# A nanobody against a Salinisphaera flavin reductase

The surface covered by this binder is a patchwork of loops, short stretches of strand and flanking helices, where charged side chains lie beside proline, glycine and aromatic residues. It belongs to a flavin reductase family protein from an unclassified Salinisphaera. The binder is a nanobody (VHH) of 116 residues. All structures and outcomes here are computed rather than measured, with each effect judged by comparing predicted interfaces.

Target sequence: MRQENLAYASSLAQPRVDGDLFRRCVSRFATGVTVVTVGDTQHGFHGTTANSFVSVSLAPPTVLISLKPGRMHDLIRRAGRYGISILNDNQKDLSSHFAGQRDPGRSCGIDRHIDVPILKDSMAHLICELTSTVNVHDHTLFIGEVIGCDHQEASPLIFYGSEYANLNAAG

Starting nanobody sequence: QVQLQESGGGLVQAGGSLRLSCAASGNTSGINVMGWYRQAPGKEREFVAGIGGDYPLYADSVKGRFTISRDNAKNTVYLQMNSLKPEDTAVYYCAASVSDKWYDYWGQGTQVTVSS

A model of the two together, with the target as the first chain:
């Protein structure tokens, strides 16, 4: 192996921002945790964990979620509607489950109100109607109008420093 | 962990075609997304195409010319590159992810050179 070739190759491929540094920087922005859900006739629903949630507009009420390509893309486009459940601090296991699942087959609470699945006992839920998508490199932004929502008193599940955390005011 | 091995690169004339392959080995059960990035000399690495489940996503510059596909039984992703242009010349890297945000594993790359 020629060390000259390794050194030369590394000097040619310098990004303006180091990817690991960027990831560490972004991880300093604490977020809640959501699970995005959509109907799936084979398993009742499909879900994926995401912390890329943004409240965009009040009027009309509009939210955004950023996802990599996957089954969720196809299911949301076909259904036109999806749920977003904001998790509480007792739902870490559900978050981990939907972060690793491609087709979970898991039975969870389904919103029977307008046939959009949501997770039972979440801190809040939003029922979204897809209005547009925007492809940004290796992600797609899903923009939806909120057509129903509710919430309950609970402490949030937090994601910070690439780890789960809890809101603890006793600090 | 996961190892990724690219193959199928080479020299081709403009307008030609190539098919890249990337085989994943090791603990592959958690891989949810596989994709391709490329890096031309003096430029930053850029996204080319990705596939999760059966849903593909393409960069605008390759849409309509490139097709990504995946053989889950072989843990292999393919990039069919048609109507190649000199600006497609780059080292092509395979990437795989076990999360929905970041790509966690990278191949060593395969050179694609498109001559006019």

Residues are numbered sequentially along each chain, without an antibody numbering scheme. Each trial makes replacements in the parent sequence, meaning the best design so far, and is compared with it.

## The CDR loops around target Lys68 and Pro69

In the starting model, all three of the binder's CDR loops approach the target loop running from Lys68 to Gly70. The framework also takes part: binder Tyr37 and Phe47 meet target Asp138, and binder Glu44 forms a salt bridge with target Arg16.

Trial 1, V33W/L57D, is expected to reduce affinity greatly. In the parent, Val33 of CDR1 rests against target Lys68, while Leu57 of CDR2 lies among target Pro69, Asn135, Asp138 and His139. The variant has no reliably predicted placement, so its contacts are unknown. Tryptophan may be too bulky, and aspartate may be repelled by target Asp138, but the effects cannot be separated.

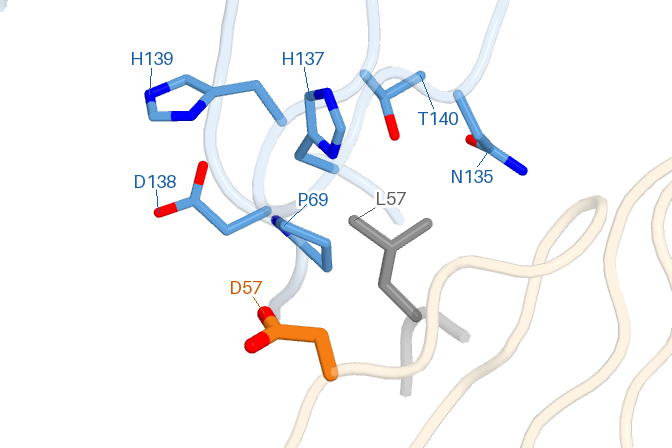
Binder replacement L57D, with the old side chain in gray, the new one in orange and target residues including Pro69, Asp138 and His139 in blue. These views use one predicted model apiece and draw its polar contacts as dashes; the text goes by what most predictions agree on, which may be fewer bonds.

Trial 2, S99Y/D104W, ranks far worse than the parent sequence. Both positions are in CDR3, where the Ser99 backbone hydrogen bonds to target Lys68 and Asp104 forms a salt bridge with target Arg23. Tryptophan cannot keep that charge pair, and the added rings might distort the loop, although the new complex is too uncertain to show this.

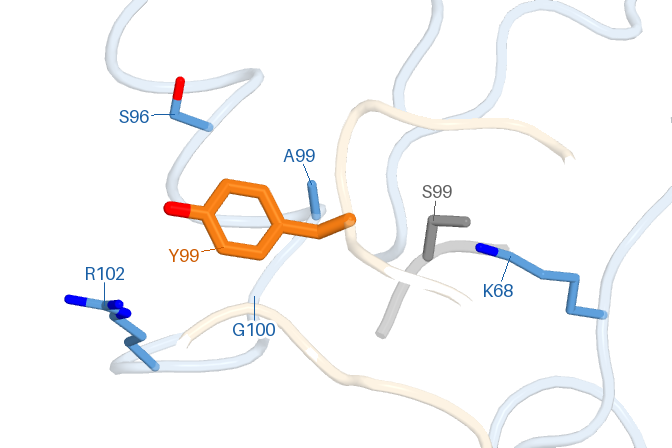
Binder replacement S99Y beside target Lys68, Ala99, Gly100 and Arg102.

In trial 3, G50A/L57F is strongly disfavored by the calculation. Gly50 of CDR2 only grazes target Pro69, which binder Leu57 also contacts. No dependable arrangement emerges for the variant. Since both replacements add volume near the same proline, crowding is a reasonable guess, even though position 57 stays hydrophobic.

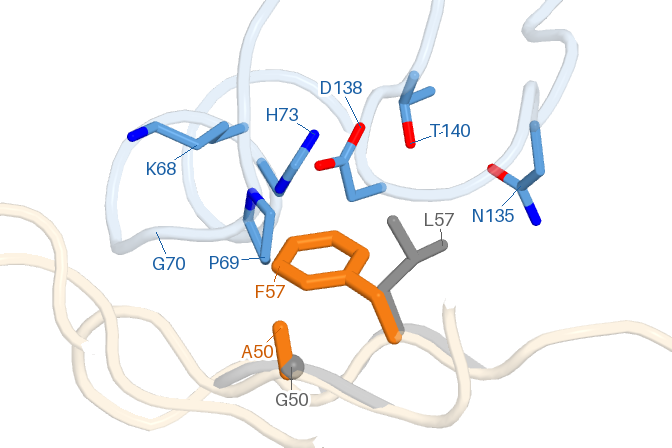
G50A/L57F laid onto the parent's pose, near target Pro69, Asn135 and Asp138.

Trial 4 makes the replacement D100N, and predicted binding is sharply reduced. Asp100 of CDR3 has only marginal contact with target Thr49 and Lys68, yet the variant can no longer be placed with confidence. The contacts alone do not explain so large an effect. Asparagine is nearly the same size but neutral, which suggests that negative charge near target Lys68 matters.

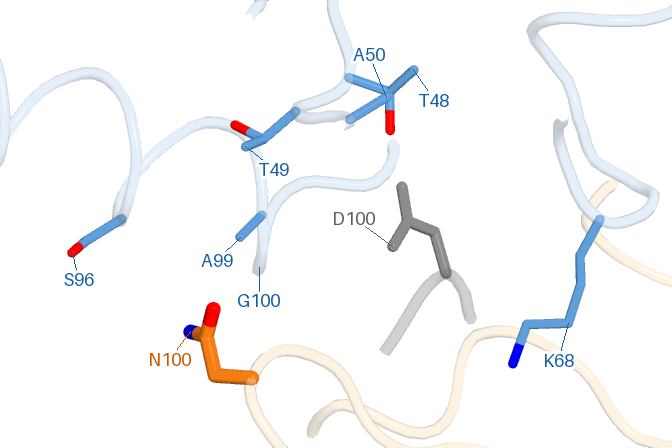
D100N laid onto the parent's pose, with target Thr49, Ala50 and Lys68.

With G50V/Y55I, trial 5 ranks much worse. In the parent, Tyr55 of CDR2 lies against target Gly70, and binder Gly50 skims target Pro69. A flat ring can cover the exposed backbone of a glycine in a way that branched isoleucine may not, while valine could crowd the proline. The variant's position is unresolved, leaving either explanation open.

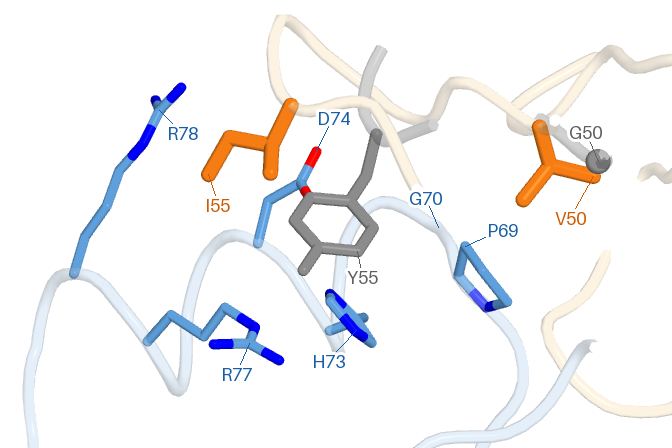
G50V/Y55I in the binder, facing target Pro69, Gly70, His73 and Arg77.

Trial 6 introduces G50I/G52L, which the calculation heavily disfavors. These CDR2 glycines lightly brush the target, Gly50 at Pro69 and Gly52 along Pro69, Gly70 and Arg71. The variant yields no trustworthy complex. Light contact need not mean spare room: glycine may be what lets the backbones approach, or what lets the binder's loop adopt its shape.

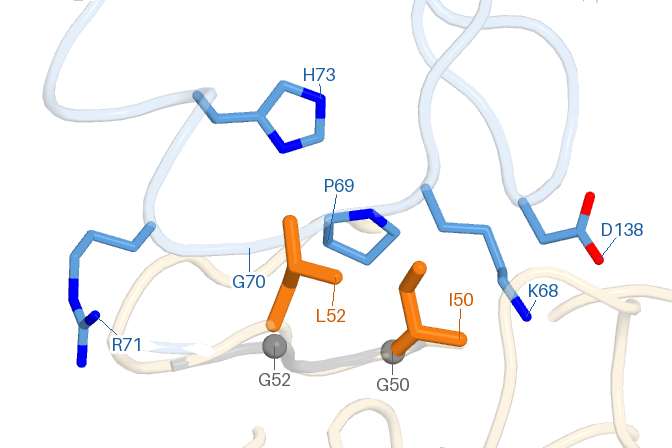
G50I/G52L laid onto the parent's pose, alongside target Pro69, Gly70 and Arg71.

For trial 7, V33D/G52S, predicted binding is greatly reduced. Binder Val33 offers a nonpolar surface to target Lys68, and binder Gly52 sits just along the same target loop. Aspartate could in principle pair with the lysine, but no settled geometry supports that. The cost may come from burying a charge, from losing the glycine, or from both.

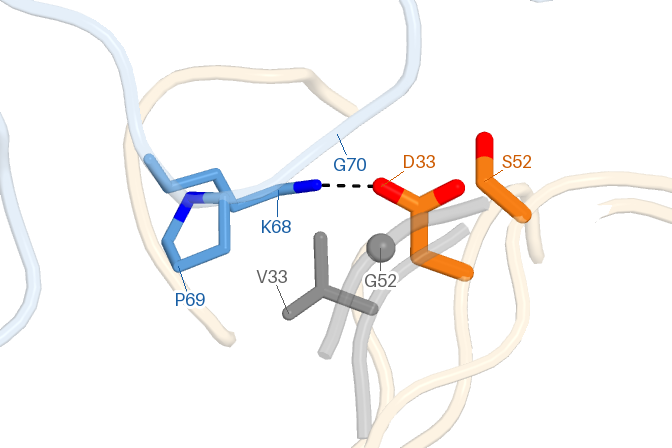
V33D/G52S in the binder, next to target Lys68, Pro69 and Gly70.

## The patch around target Asp138 and the flanking contacts

Trial 8, L57G/D104N, is expected to weaken affinity substantially. Glycine removes the binder side chain that fits between target Pro69 and the region around Asp138, while asparagine removes the charge that pairs with target Arg23. Either loss could account for the lack of a well-defined complex.

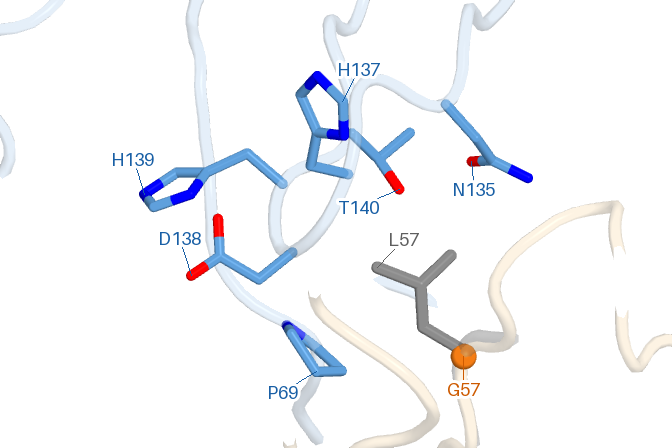
L57G laid onto the parent's pose, among target Pro69, Asn135, Asp138 and His139.

The pair in trial 9, G53P/L57N, ranks far below the parent sequence. Gly53 of CDR2 has no persistent target contact, but proline would restrict its backbone. Asparagine puts a polar amide where binder Leu57 supplies nonpolar contact with target Pro69 and its neighbors. Both are plausible costs, though the variant's placement is too doubtful to inspect.

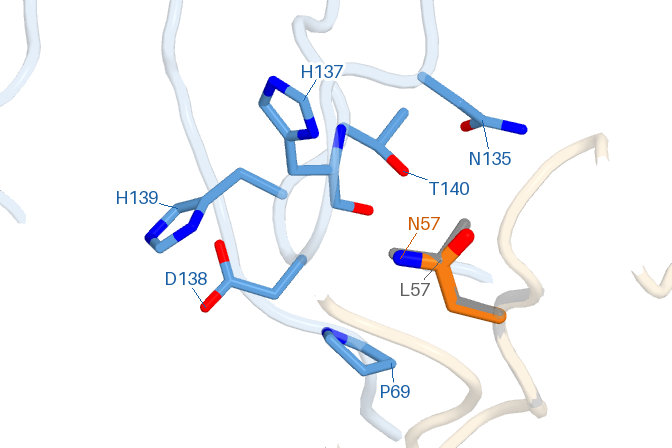
L57N laid onto the parent's pose, with target Pro69, Asn135 and Asp138.

Trial 10 tests S99Y/D104F, and the calculation strongly disfavors it. The parent's backbone hydrogen bond to target Lys68 and salt bridge to target Arg23 are again at stake, and no credible binding mode appears. Phenylalanine is smaller than the tryptophan of trial 2, so suspicion falls on what the trials share: tyrosine at binder position 99 and an uncharged ring at 104.

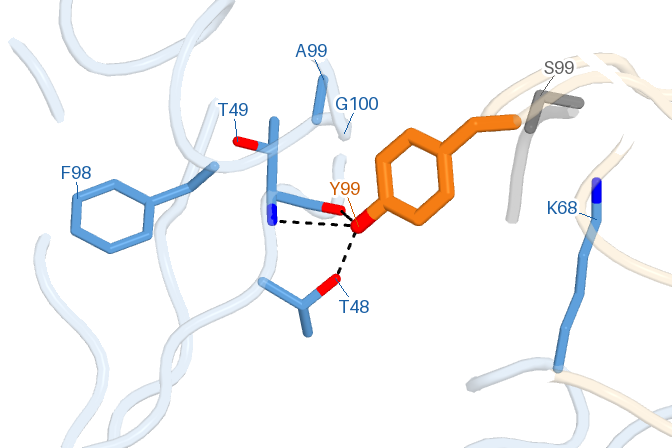
Binder replacement S99Y near target Thr49, Lys68, Phe98 and Ala99.

In trial 11, V33A/G52S leaves predicted binding much reduced. Alanine shortens the binder side chain that leans on target Lys68, and serine adds one beside target Pro69 and Gly70. The new contacts cannot be read reliably. G52S is shared with trial 7, which makes it a suspect without isolating it.

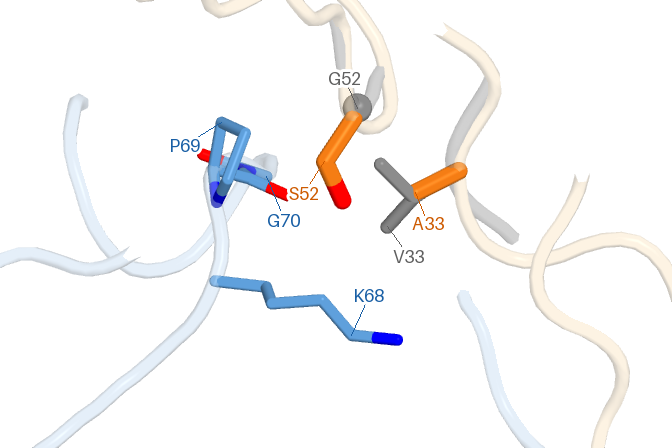
V33A/G52S laid onto the parent's pose, against target Lys68, Pro69 and Gly70.

Trial 12, V33E/K101N, ranks far worse. In the parent, binder Val33 touches target Lys68, and Lys101 of CDR3 hydrogen bonds to target Asn51. Glutamate may fit poorly in the valine's space, and asparagine may be too short to reach the lysine's partner. The prediction settles on no clear complex.

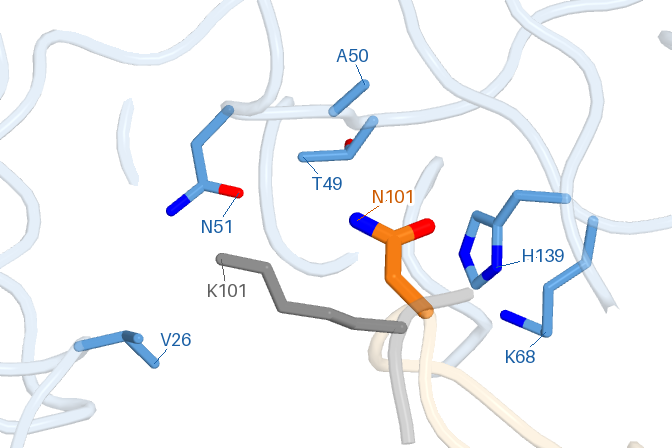
Binder replacement K101N with target Thr49, Asn51 and His139.

Trial 13 brings L57K/Y103S, and a large drop in affinity is expected. Tyr103 of CDR3 lies against target Asp138 and hydrogen bonds through its backbone to target Arg23. Serine gives up the ring, while lysine puts a charge where binder Leu57 nestles by target Pro69. Lost packing is a plausible cause, although the variant's orientation is uncertain. The starting design remains the parent sequence.

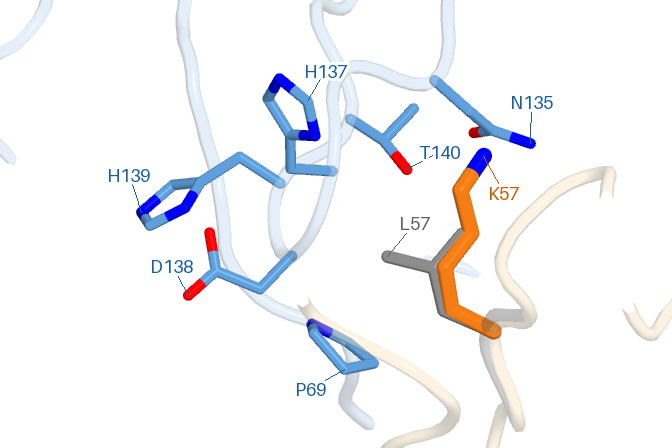
L57K laid onto the parent's pose, near target Pro69, Asp138 and His139.

## CDR1 beside the target's Lys68 loop

Trial 14 makes the replacement N32D, and predicted binding is improved. Asn32 of CDR1 has no lasting contact with the target, whereas Asp32 forms a salt bridge with target Lys68. Adding charge with little change in shape appears to suit this spot, even though binder Glu44 loses its hydrogen bond to the backbone of target Arg16. N32D is carried forward.

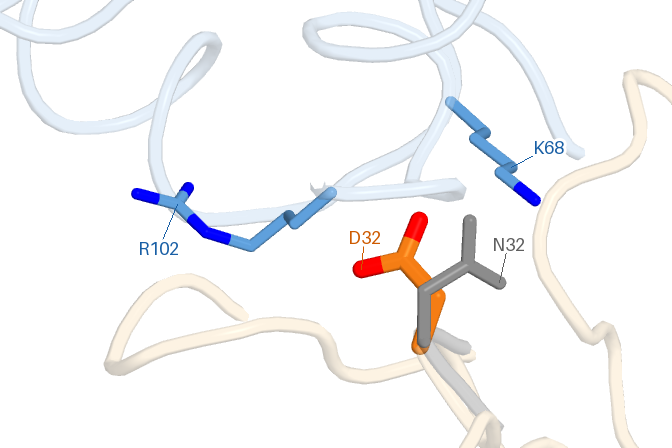
Binder replacement N32D with target Lys68 and Arg102.

In trial 15, V33T leaves predicted binding essentially unchanged. Threonine is branched like valine and keeps the contact with target Lys68, while also touching target Pro69 and hydrogen bonding to its backbone. Elsewhere, binder Glu44 regains its bond to the target Arg16 backbone, but hydrogen bonds from binder Gln39 to the target Ala13 backbone and from binder Ser97 to target Lys68 disappear. Gains and losses may simply cancel, and the parent sequence keeps Val33.

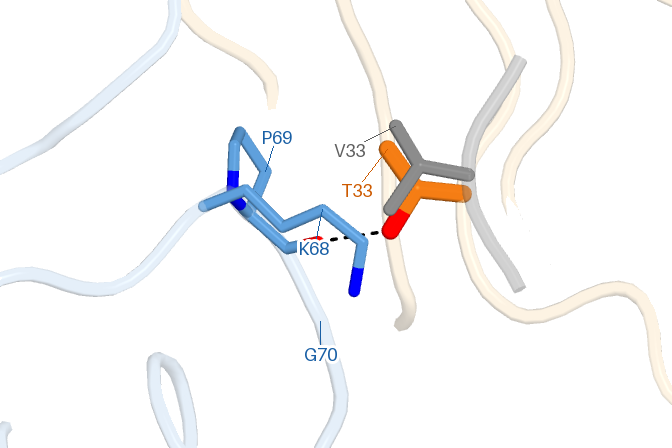
Binder replacement V33T beside target Lys68, Pro69 and Gly70.

## CDR3 and its neighboring loops

Trial 16, D54S/K101L, is favored by the calculation. Asp54 of CDR2 has no steady partner, whereas Ser54 hydrogen bonds through its backbone to target Asp74, perhaps because repulsion between the acids is relieved. In the current parent, binder Lys101 makes a backbone hydrogen bond to target His139. Leu101 instead settles against target Thr49, Asn51 and Phe159, a partly nonpolar patch that plausibly suits leucine.

The whole binder also shifts. Its Asp32 gives up the salt bridge with target Lys68 to lie against target Gly70 and hydrogen bond to the backbone of Arg71. Binder Gly52 gains a backbone-to-backbone bond with target Pro69. In the framework, Gln39 loses its bond to target Ala13, and Glu44 its salt bridge with target Arg16. Neither replacement can take sole credit, and both join the parent sequence.

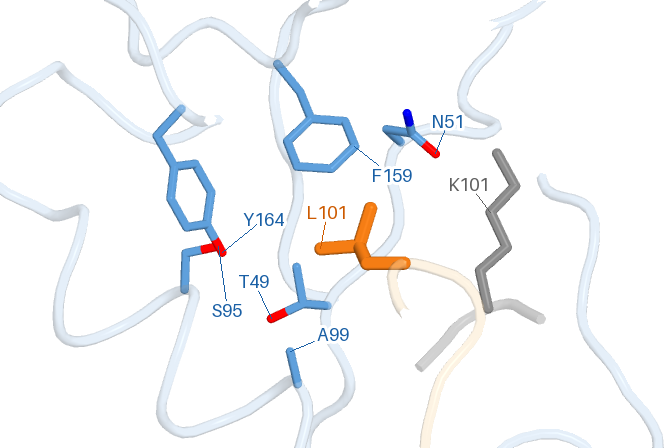
K101L with the old binder laid onto the new pose, near target Thr49, Asn51, Phe159 and Tyr164.

Trial 17, V33T/D100E, is expected to enhance affinity. Binder Thr33 keeps the valine's contacts with target Lys68 and Pro69 and adds a hydrogen bond to the backbone of Gly70. Where binder Asp100 rests against target Lys68, the longer Glu100 also reaches target Ala50 and Leu67, and hydrogen bonds to His139 and the Lys68 backbone.

Glutamate thus extends the reach while keeping the charge that trial 4 removes. It is tempting to credit it alone, since V33T makes little difference in trial 15, but the pose has since changed and threonine may now contribute. Both replacements are carried forward.

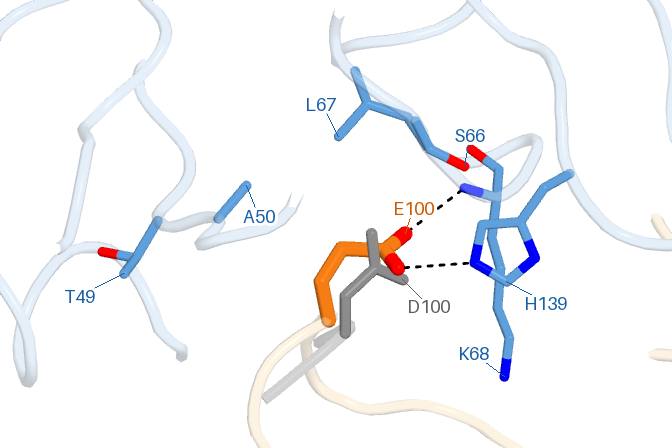
Binder replacement D100E among target Ala50, Leu67, Lys68 and His139.

Trial 18, V98S, ranks far worse than the parent sequence. Val98 of CDR3 sits against target Gly100, whereas serine makes only glancing contact with target Ala99 and Gly100. The effects spread: binder Gly52 loses its backbone bond to target Pro69, and binder Thr33 moves its hydrogen bond from target Gly70 to Pro69. Binder Glu100 trades target Ala50 for Thr48, and the binder's Ser99 backbone gains a bond to target Lys68. The valine's nonpolar contact may help hold the loops in register, and the parent sequence retains it.

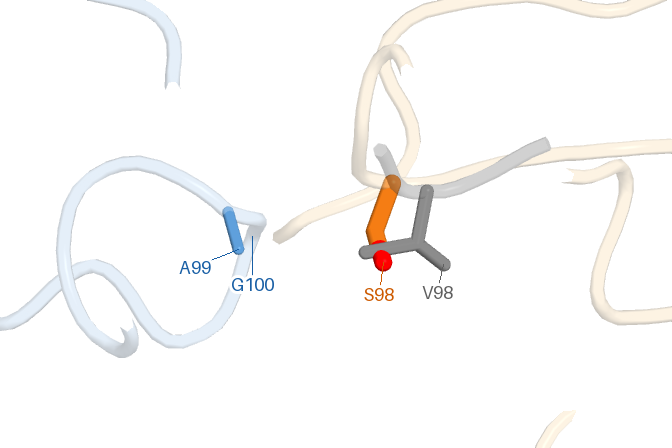
Binder replacement V98S beside target Ala99 and Gly100.

## The interface as a whole

The best design is that of trial 17, which carries N32D/V33T/D54S/D100E/K101L. It ranks far better than the start, and its interface is predicted with confidence.

Final nanobody sequence: QVQLQESGGGLVQAGGSLRLSCAASGNTSGIDTMGWYRQAPGKEREFVAGIGGSYPLYADSVKGRFTISRDNAKNTVYLQMNSLKPEDTAVYYCAASVSELWYDYWGQGTQVTVSS

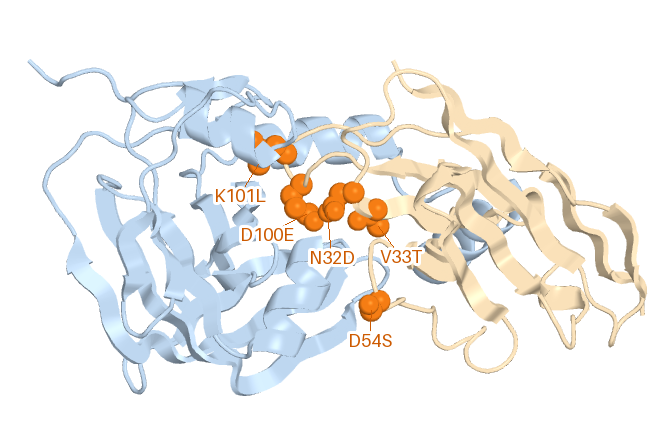
The whole final complex, with the target in pale blue, the binder in pale orange and the side chains that differ from the start as orange spheres.

The predictions favor a binder that follows the target's backbone closely from Lys68 to Arg71. In CDR1, this means aspartate at 32 and a small branched residue, threonine or valine, at 33. In CDR2, the favored design keeps glycine at 50 and 52, has serine at 54 near target Asp74, and lays Tyr55 against target His73 and Arg77. Binder Leu57 fills the patch between target Pro69 and Asp138, with framework Tyr37 and Phe47 alongside.

In CDR3, the calculation favors nonpolar valine at 98, an acid at 100 and leucine at 101. In the final model, binder Leu101 and Trp102 cover target Phe159 and Tyr164, binder Tyr103 meets target Arg23, and binder Asp104 now pairs with target Lys68.

The clearest changes to avoid, each tested alone, are a neutral amide at binder position 100 and serine at 98. With less certainty, because the evidence comes from paired replacements, the predictions also disfavor side chains at 50 or 52, bulky, acidic or very small residues at 33, tyrosine at 99, replacement of Leu57 and loss of the acid at 104.